# Shaping a minibinder against Q9YDZ1

The target is the protein with UniProt accession Q9YDZ1.

Target sequence: MVQGLPGEFEDYLYRVIASLYRYAERLVVVDYPSSPTRRSIDLIVSLPGSRVVLIKAIYDASLISKKEVEELSAVANSLGVSAVIIAERMGREDLLTGVVYDRYGVNMVNLETFENFVSGREEVYVTRYKDIYTVSISSEKLREKRLEKGLSLGHLAYMLKTSRKSIYEYERGVMSPSVEKAEKLVDILGEEILEPIDILTSPRKPVSKRDFDKPEEALVGEKLLELGFKVSHAKRTVVDLVAGRSGEEGVGSRIMIVVKRSREGRERMMSRIMKGVKMGSILSSSLYAVVNREEKSLIKDIDYTKTIVKDVREFINDVSRGRVEENEE

Starting binder sequence: SPEELEEAIERIGEALVIVVVASERELQGRLEEAMEKYREAVRILEEVLKELEKVLPRIDSEEQREYVENVIEVLRETIEYVLEFVEELEKQRGE

The two are predicted to dock like this:
């Protein structure tokens, strides 16, 4: 059994694509950087109900570092979209169907679980918490059904072979029961006490840190922060900076930026711009290529209807004029 | 100390805001004000760079040391970058 072979990574990614293609309204593959273990995002899918999800797809999630997952989380948070890791294994441990795992603050499920969830075939109720499996229950329904059955906390605790304190804590939402305890609770009180998990929740907002690679990113990012965007710098995907902002009219604004990287040739940068156009299309995001004035002539063969090419000062002026136009009302 | 590093990082952000203000003054045609603001930002960045260079040898964590080394390198590049804006504006005035 050989882990990390290029064909094996591509085979799993293709399995995920094949599985999700029939349920996604749109699907974009993000194949940059070329190494699967160094990419933060492998897929972007648009699901019914306008739910956009950033997906990291890797057979063995132990091969992804904290840095890749934190970037996935930060990008999703800044863009106001969901993130999930799809994997079959974590090191020597196989991921169980119907269970939500955590990888550095991002929900992780196996492919069957994700497919069953998005297709509507099965809800997900089980979380791996530390070293035990717990079941999501409605504390309110639990208390309601216990009272309907005429059971005291002590009586129910006796039936479950647990303490009155545990039942009280379940009813307060402080603690979730183990799978064994939850099965007994369902046998006694009915399935109505179960509460489905939404595996597509937005990741936690990351702690702000000035982690930028180039002056262009720093200056552009600062201007976007001034305009009220949530901003994330990215090092392990197609674009270098993402920004998102909610609008009052229910229309969010999203901006993605490609900056010329050190020692990056024209062809590599053009490739990233082309891939960024696809990413921007599914995210309904503007795409800027921020280059110095000498570099503009090197990328003049791009489709300017899909990519806005500016230097830093032109970018600042451009988004300032957009801000003025918004305020003309 | 951790407080010194955090304070330095906050001052970088303040200087970058000044660069943004300078660019807006430049858009308005207020070139002398823009150049003064660009130079002000550079002075702040140079002060922060000096402070970070003093902090760097006292950092025990290899991960945090690599972070600070990267910040120092980007600061040097940013200072040069902003000074180029000033040079361009000086050319426009015939200086």
């Amino acid at each position: 059994m050989v882990q990390g072979l290029p064909g094996e990574f591509e085979d799993y990614l293709y399995r995920v694509i094949a599985s999700l293609y029939r349920y996604a309204e749109r699907l974009v593959v993000v194949d940059y950087p070329s190494s699967p273990t160094r990419r933060s995002i492998d897929l972007i899918v648009s699901l019914p109900g306008s739910r956009v999800v950033l997906i990291k797809a890797i057979y063995d999630a132990s091969l992804i570092s904290k840095k890749e997952v934190e970037e996935l989380s930060a990008v999703a948070n800044s863009l106001g979209v969901s993130a999930v890791i799809i994997a079959e294994r974590m090191g020597r441990e196989d991921l169980l169907t119907g269970v939500v795992y955590d990888r550095y603050g991002v929900n992780m499920v196996n492919l069957e679980t994700f497919e069953n969830f998005v297709s509507g075939r099965e809800e997900v109720y089980v979380t791996r918490y530390k070293d035990i499996y717990t079941v999501s229950i409605s504390s309110e329904k639990l208390r309601e059904k216990r009272l309907e059955k005429g059971l005291s906390l002590g009586h129910l605790a006796y039936m479950l072979k647990t303490s009155r304190k545990s039942i009280y804590e379940y009813e307060r939402g402080v603690m979730s029961p183990s799978v064994e305890k939850a099965e007994k609770l369902v046998d006694i009180l009915g399935e109505e006490i179960l509460e489905p998990i939404d595996i597509l929740t937005s990741p936690r907002k990351p702690v702000s840190k000035r982690d930028f690679d180039k002056p262009e990113e720093a200056l552009v990012g600062e201007k976007l922060l001034e305009l009220g965007f949530k901003v994330s710098h990215a090092k392990r995907t197609v674009v270098d900076l993402v920004a998102g902002r909610s609008g009052e009219e229910g229309v969010g604004s999203r901006i993605m930026i490609v900056v010329k990287r050190s020692r990056e040739g024209r062809e590599r940068m053009m490739s990233r711009i082309m891939k960024g156009v696809k990413m921007g299309s599914i995210l309904s995001s503007s795409l800027y290529a921020v280059v110095n004035r000498e570099e503009k002539s090197l990328i003049k063969d791009i489709d300017y209807t899909k990519t806005i090419v500016k230097d830093v000062r032109e970018f600042i002026n451009d988004v300032s004029r957009g801000r003025v136009e918004e305020n003309e009302e | 100390s951790p407080e010194e590093l955090e304070e330095a990082i906050e001052r970088i952000g303040e200087a970058l805001v000044i660069v943004v203000v300078a660019s807006e003054r430049e858009l308005q045609g207020r070139l002398e004000e823009a150049m003064e603001k660009y130079r002000e930002a550079v002075r702040i960045l140079e002060e922060v760079l000096k402070e970070l260079e003093k902090v760097l040898p006292r950092i025990d964590s290899e991960e945090q040391r690599e972070y600070v080394e990267n910040v120092i390198e980007v600061l040097r590049e940013t200072i040069e970058y902003v000074l180029e804006f000033v040079e361009e504006l000086e050319k426009q005035r015939g200086e």

Every structure and outcome here is a computed prediction, and nothing has been measured in an assay.

## The third helix and its neighbors

The first trial, p.Tyr81Phe, removes the hydroxyl from a ring on the binder's third helix that rests against target Pro215, Glu216, Leu219 and Val312. Predicted affinity is essentially unchanged, so the start remains the working design. Phenylalanine keeps the same partners, suggesting that the hydroxyl adds little.

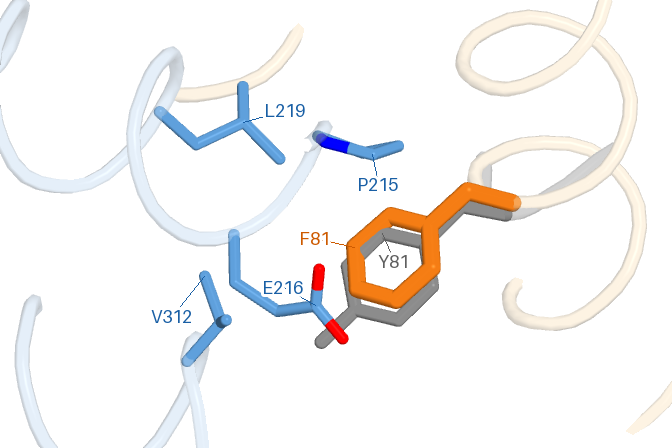
The p.Tyr81Phe edit, old side chain gray and new orange, with target Pro215, Glu216, Leu219 and Val312 in blue. The close-ups each come from a single predicted structure, whose polar contacts are dashed; a bond that most other predictions lack is treated as absent in the text.

Next comes p.Leu16His/p.Val74Trp. Leu16, on the first helix, touches target Ala218 and Glu222, while Val74, on the third, meets the target loop at Phe212, Asp213 and Lys214. The calculation strongly disfavors the pair and finds no reliable binding arrangement. Burying a polar histidine or fitting in a bulky tryptophan could each be responsible.

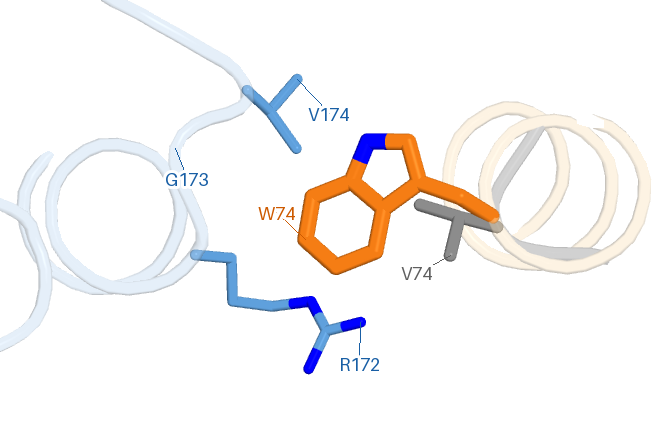
The p.Val74Trp edit, with the old binder overlaid on the new pose and target Arg172, Gly173 and Val174 drawn.

In p.Ser23Lys/p.Tyr81Val, a first-helix serine that grazes target Arg313 and Ile316 becomes long and positive, and the ring beside target Pro215 gives way to valine. Predicted affinity falls sharply, and the binder's placement becomes uncertain. Lysine might repel Arg313, or valine might leave a gap.

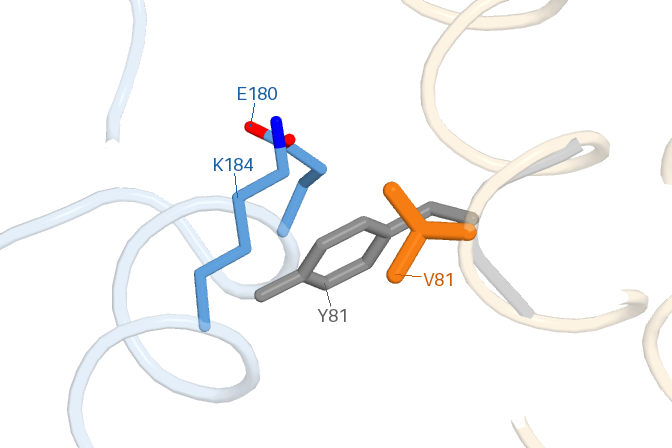
The p.Tyr81Val edit, with the old binder overlaid on the new pose and target Glu180 and Lys184 drawn.

With p.Gln64Glu/p.Tyr81Leu, the same ring becomes leucine, and a third-helix glutamine with no lasting target contact turns acidic. The pair comes out ahead in the prediction and becomes the working design. Leu81 sits against target Pro215, and Glu64 brushes target Lys209. Leucine's preference for helices or a mild charge attraction may help, but their effects cannot be separated here.

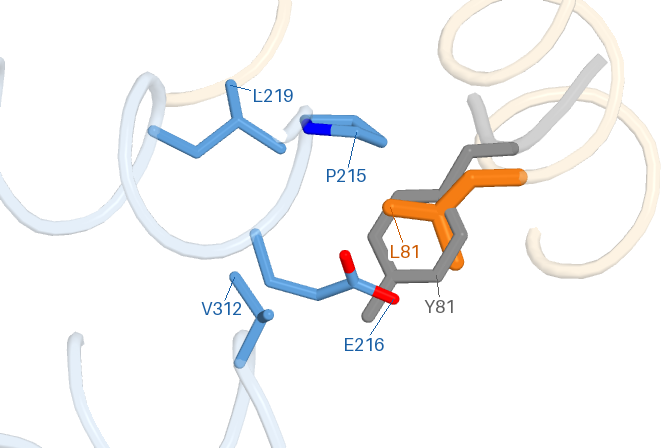
The p.Tyr81Leu edit beside target Pro215, Glu216, Leu219 and Val312.

The edit p.Val74Asp puts a carboxylate where valine now touches target Phe212 and Asp213. By the model, this variant is far less likely to bind, and no dependable pose emerges. Aspartate probably pays twice, shedding water beside an aromatic ring and facing another negative charge.

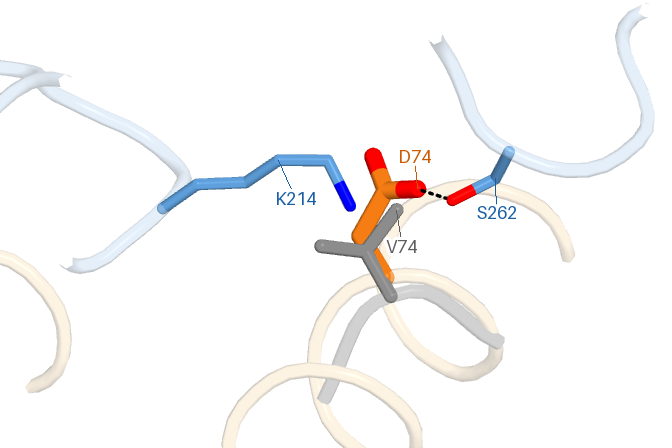
The p.Val74Asp edit, with the old binder overlaid on the new pose and target Lys214 and Ser262 drawn.

## Along the first helix

Binder Val21 has no regular partner on the target, and p.Val21Gln makes it longer and polar. Predicted affinity probably falls, so valine stays. Glutamine finds no partner either, and binder Tyr67 loses its hydrogen bond to the backbone of target Arg210, a distant change with no clear cause.

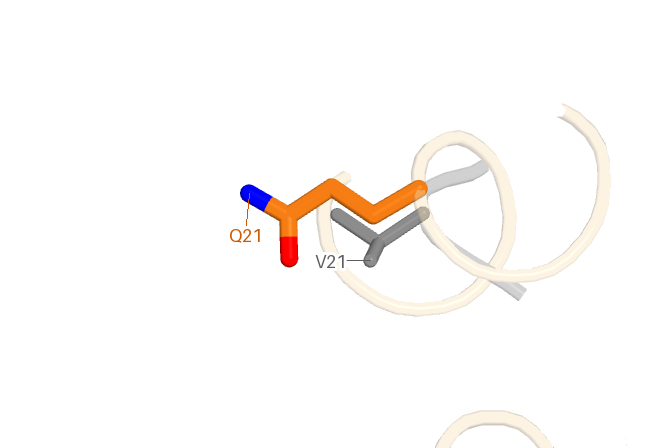
The p.Val21Gln edit, with no target residue near enough to draw.

At the same unengaged position, p.Val21His introduces an imidazole ring. The calculation favors it, and it joins the working design. His21 forms a hydrogen bond with target Glu226. Since glutamine can also donate hydrogen bonds, the ring's geometry may matter more than polarity alone.

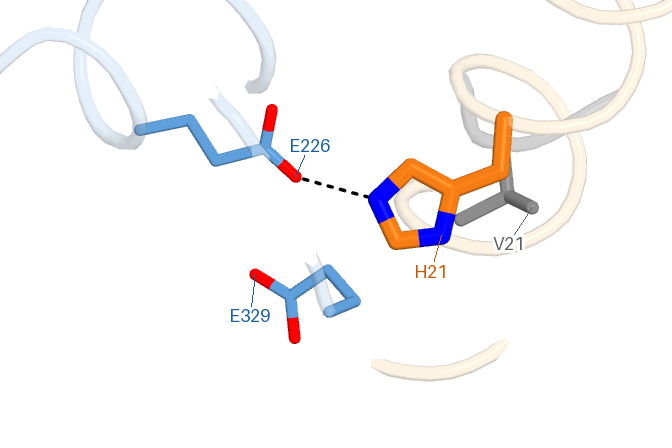
The p.Val21His edit with target Glu226 and Glu329.

The trial p.Gly13His adds a side chain where glycine only skims target Arg210 and Glu222. The prediction stays about level, and glycine is retained. His13 lies against both residues and hydrogen-bonds to them, but binder Ile12 and Asn70 lose contacts with target Phe212, and binder Glu26 loses its packing against target Arg313. The gains and losses may cancel.

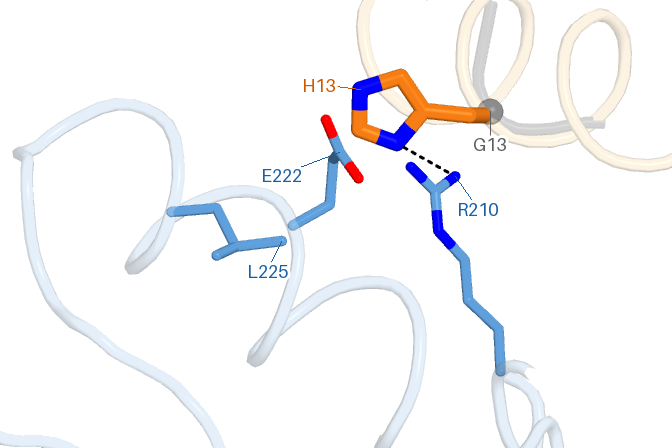
The p.Gly13His edit with target Arg210, Glu222 and Leu225.

Binder Val19 leans on target Leu219, and p.Val19Met lengthens it while keeping it nonpolar. The variant comes out far behind in the prediction, with no trustworthy placement on the target. This spot seems to need a compact shape as well as hydrophobic character.

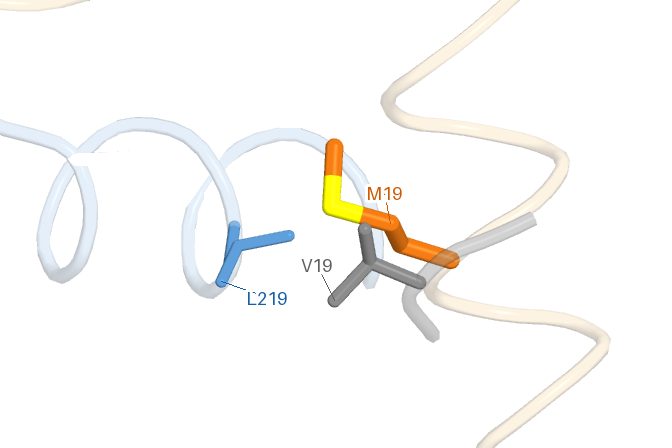
The p.Val19Met edit beside target Leu219.

Back at the glycine near target Arg210 and Glu222, p.Gly13Glu adds a negative charge. Predicted affinity rises, and the edit is carried forward. Glu13 makes a salt bridge with Arg210. Histidine brought no net gain here, so charge pairing is a likelier explanation than simply filling space.

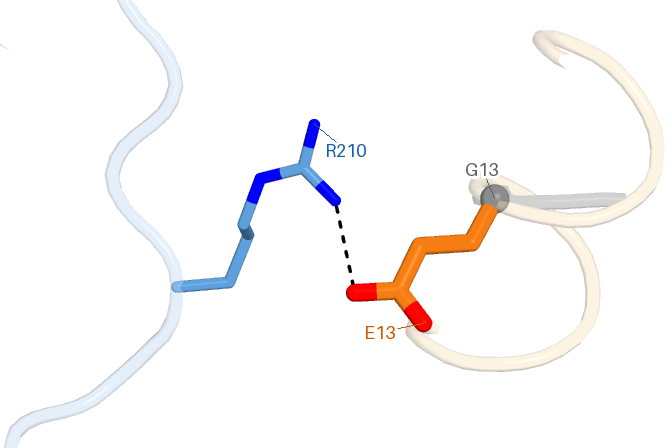
The p.Gly13Glu edit beside target Arg210.

## Around target Arg313 and the Phe212 loop

On the third helix, p.Phe85Tyr adds a hydroxyl to the ring lying against target Arg313. The calculation disfavors it, so phenylalanine stays. Tyr85 still touches Arg313, and the first helix gains contacts, but binder Tyr67 loses its packing on target Lys209, and binder Leu81 leaves target Pro215 and Glu216. Accommodating the hydroxyl may shift the third helix.

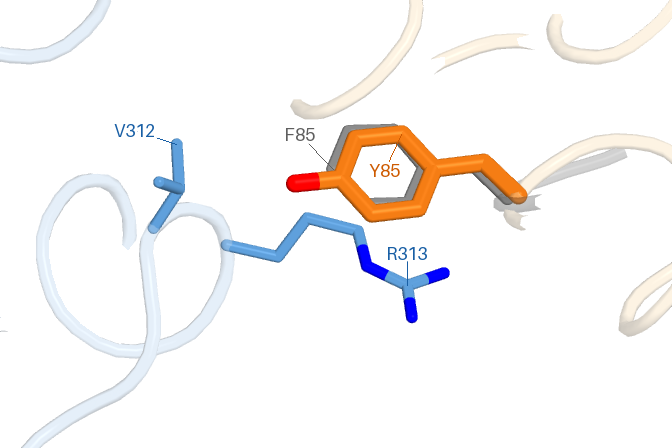
The p.Phe85Tyr edit with target Val312 and Arg313.

The pair p.Val17Arg/p.Val74Phe replaces a first-helix valine touching target Glu222 and the valine on target Phe212 and Asp213. By the model, the result is more likely to bind, and it becomes the working design. Phe74 keeps both loop partners and extends to target Lys214, Pro215 and Ala218, while Arg17 only grazes Glu222. The broader packing plausibly outweighs contacts lost elsewhere, although arginine's charge could also contribute.

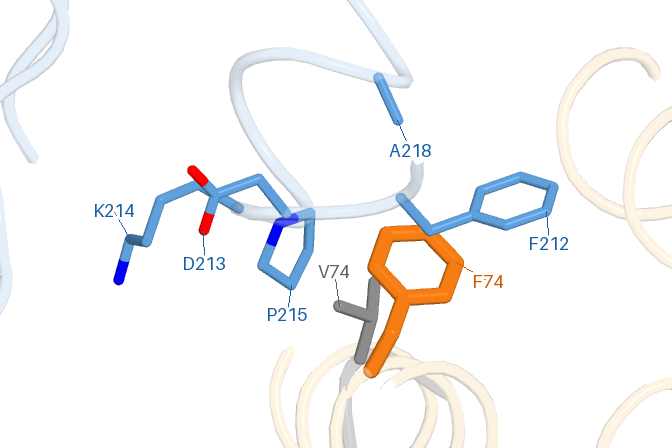
The p.Val74Phe edit with target Phe212, Asp213, Lys214, Pro215 and Ala218.

Both residues in p.Glu26Gln/p.Phe85Gln press against target Arg313, and Glu26, on the first helix, also forms a salt bridge with it. Predicted affinity drops steeply. Gln26 hardly reaches the arginine, while Gln85 hydrogen-bonds to it. That bond is apparently a poor substitute for charge pairing and aromatic cover together.

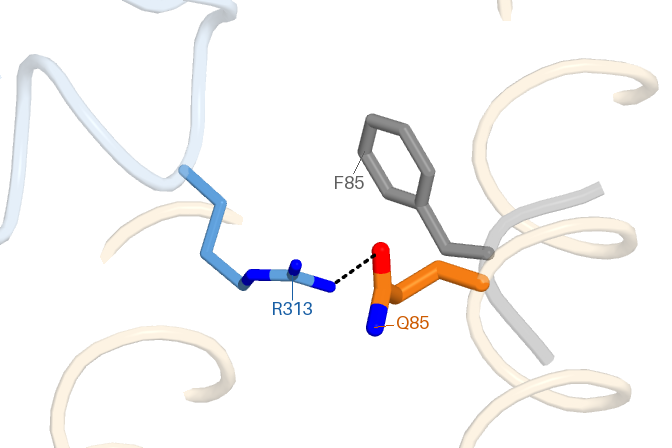
The p.Phe85Gln edit beside target Arg313.

## Across the binding face

In p.Ile12Phe/p.His21Tyr/p.Phe74Trp, every side chain grows. Beforehand, Ile12 touches target Phe212, His21 bonds to target Glu226, and Phe74 reaches from the target loop to Ala218. The calculation heavily disfavors the combination. Phe12 and Tyr21 hold no stable contacts, and Trp74 shifts to target Arg210, Asp211 and Phe212, bonding to the Phe212 backbone. The larger rings may fit poorly, though no single edit can be blamed.

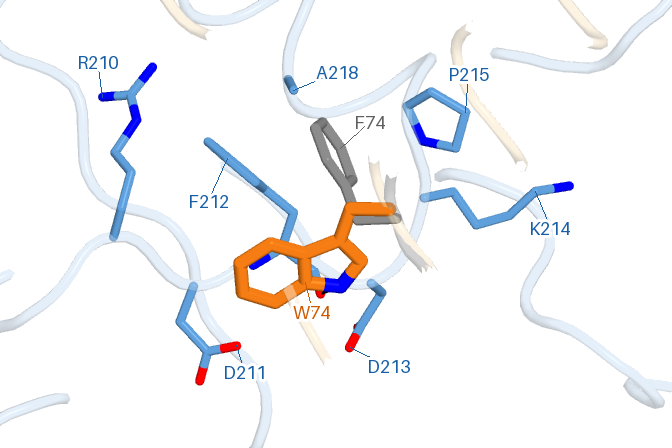
The p.Phe74Trp edit with target Arg210 through Pro215 and Ala218.

The trial p.Leu16Tyr/p.Ser23Ala changes a leucine now resting on target Leu219 and Glu222, and a serine against target Ile316. It comes out behind in the prediction and is not kept. Ala23 preserves its contact. Tyr16 meets target Ala218 and Leu219 and hydrogen-bonds to the backbone of target Pro215, but leaves Glu222. Tyrosine's bulk or the missing serine hydroxyl could be the cost; the contacts do not settle it.

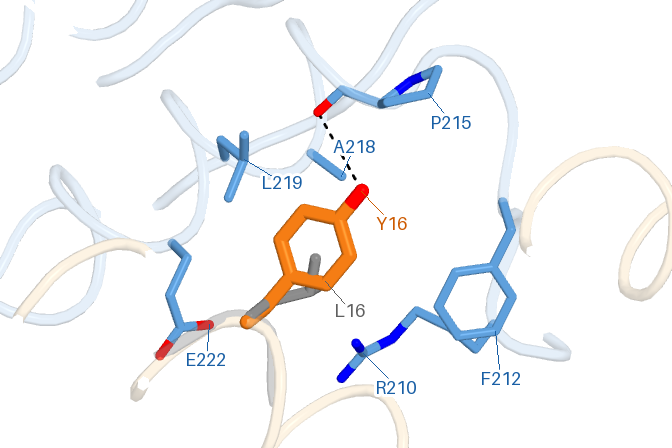
The p.Leu16Tyr edit with target Arg210, Phe212, Pro215, Ala218, Leu219 and Glu222.

## The whole interface

The best design overall carries p.Gly13Glu/p.Val17Arg/p.Val21His/p.Gln64Glu/p.Val74Phe/p.Tyr81Leu. It comes out far ahead of the start in the prediction, with a confidently modelled interface.

Final binder sequence: SPEELEEAIERIEEALRIVVHASERELQGRLEEAMEKYREAVRILEEVLKELEKVLPRIDSEEEREYVENVIEFLRETIELVLEFVEELEKQRGE

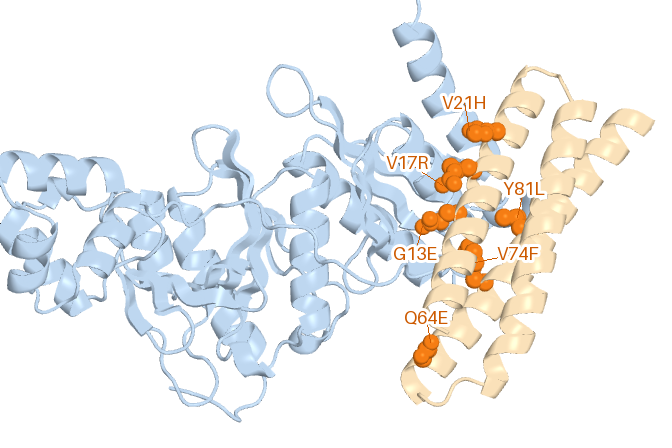
The final complex, target pale blue and binder pale orange, with side chains that differ from the start as orange spheres.

The predictions favor a closely fitted nonpolar center. Binder Leu16 and Val19 cover target Leu219, while binder Ile9, Ile12, Val71 and Phe74 gather around target Phe212. Phenylalanine at binder position 74 and leucine at 81 are both favored, though each arrives with a second edit.

Around that center, the model prefers matched partners: binder Glu13 for target Arg210, and binder His21 for target Glu226. Target Arg313 appears best served by the acids of binder Glu26 and Glu88 together with the plain ring of Phe85.

In the binder, the predictions argue against aspartate at 74, methionine at 19, tyrosine at 85 and probably glutamine at 21. Combined edits also caution against tryptophan at 74, polar rings at 16, lysine at 23 with valine at 81, and replacing both Glu26 and Phe85 with glutamine.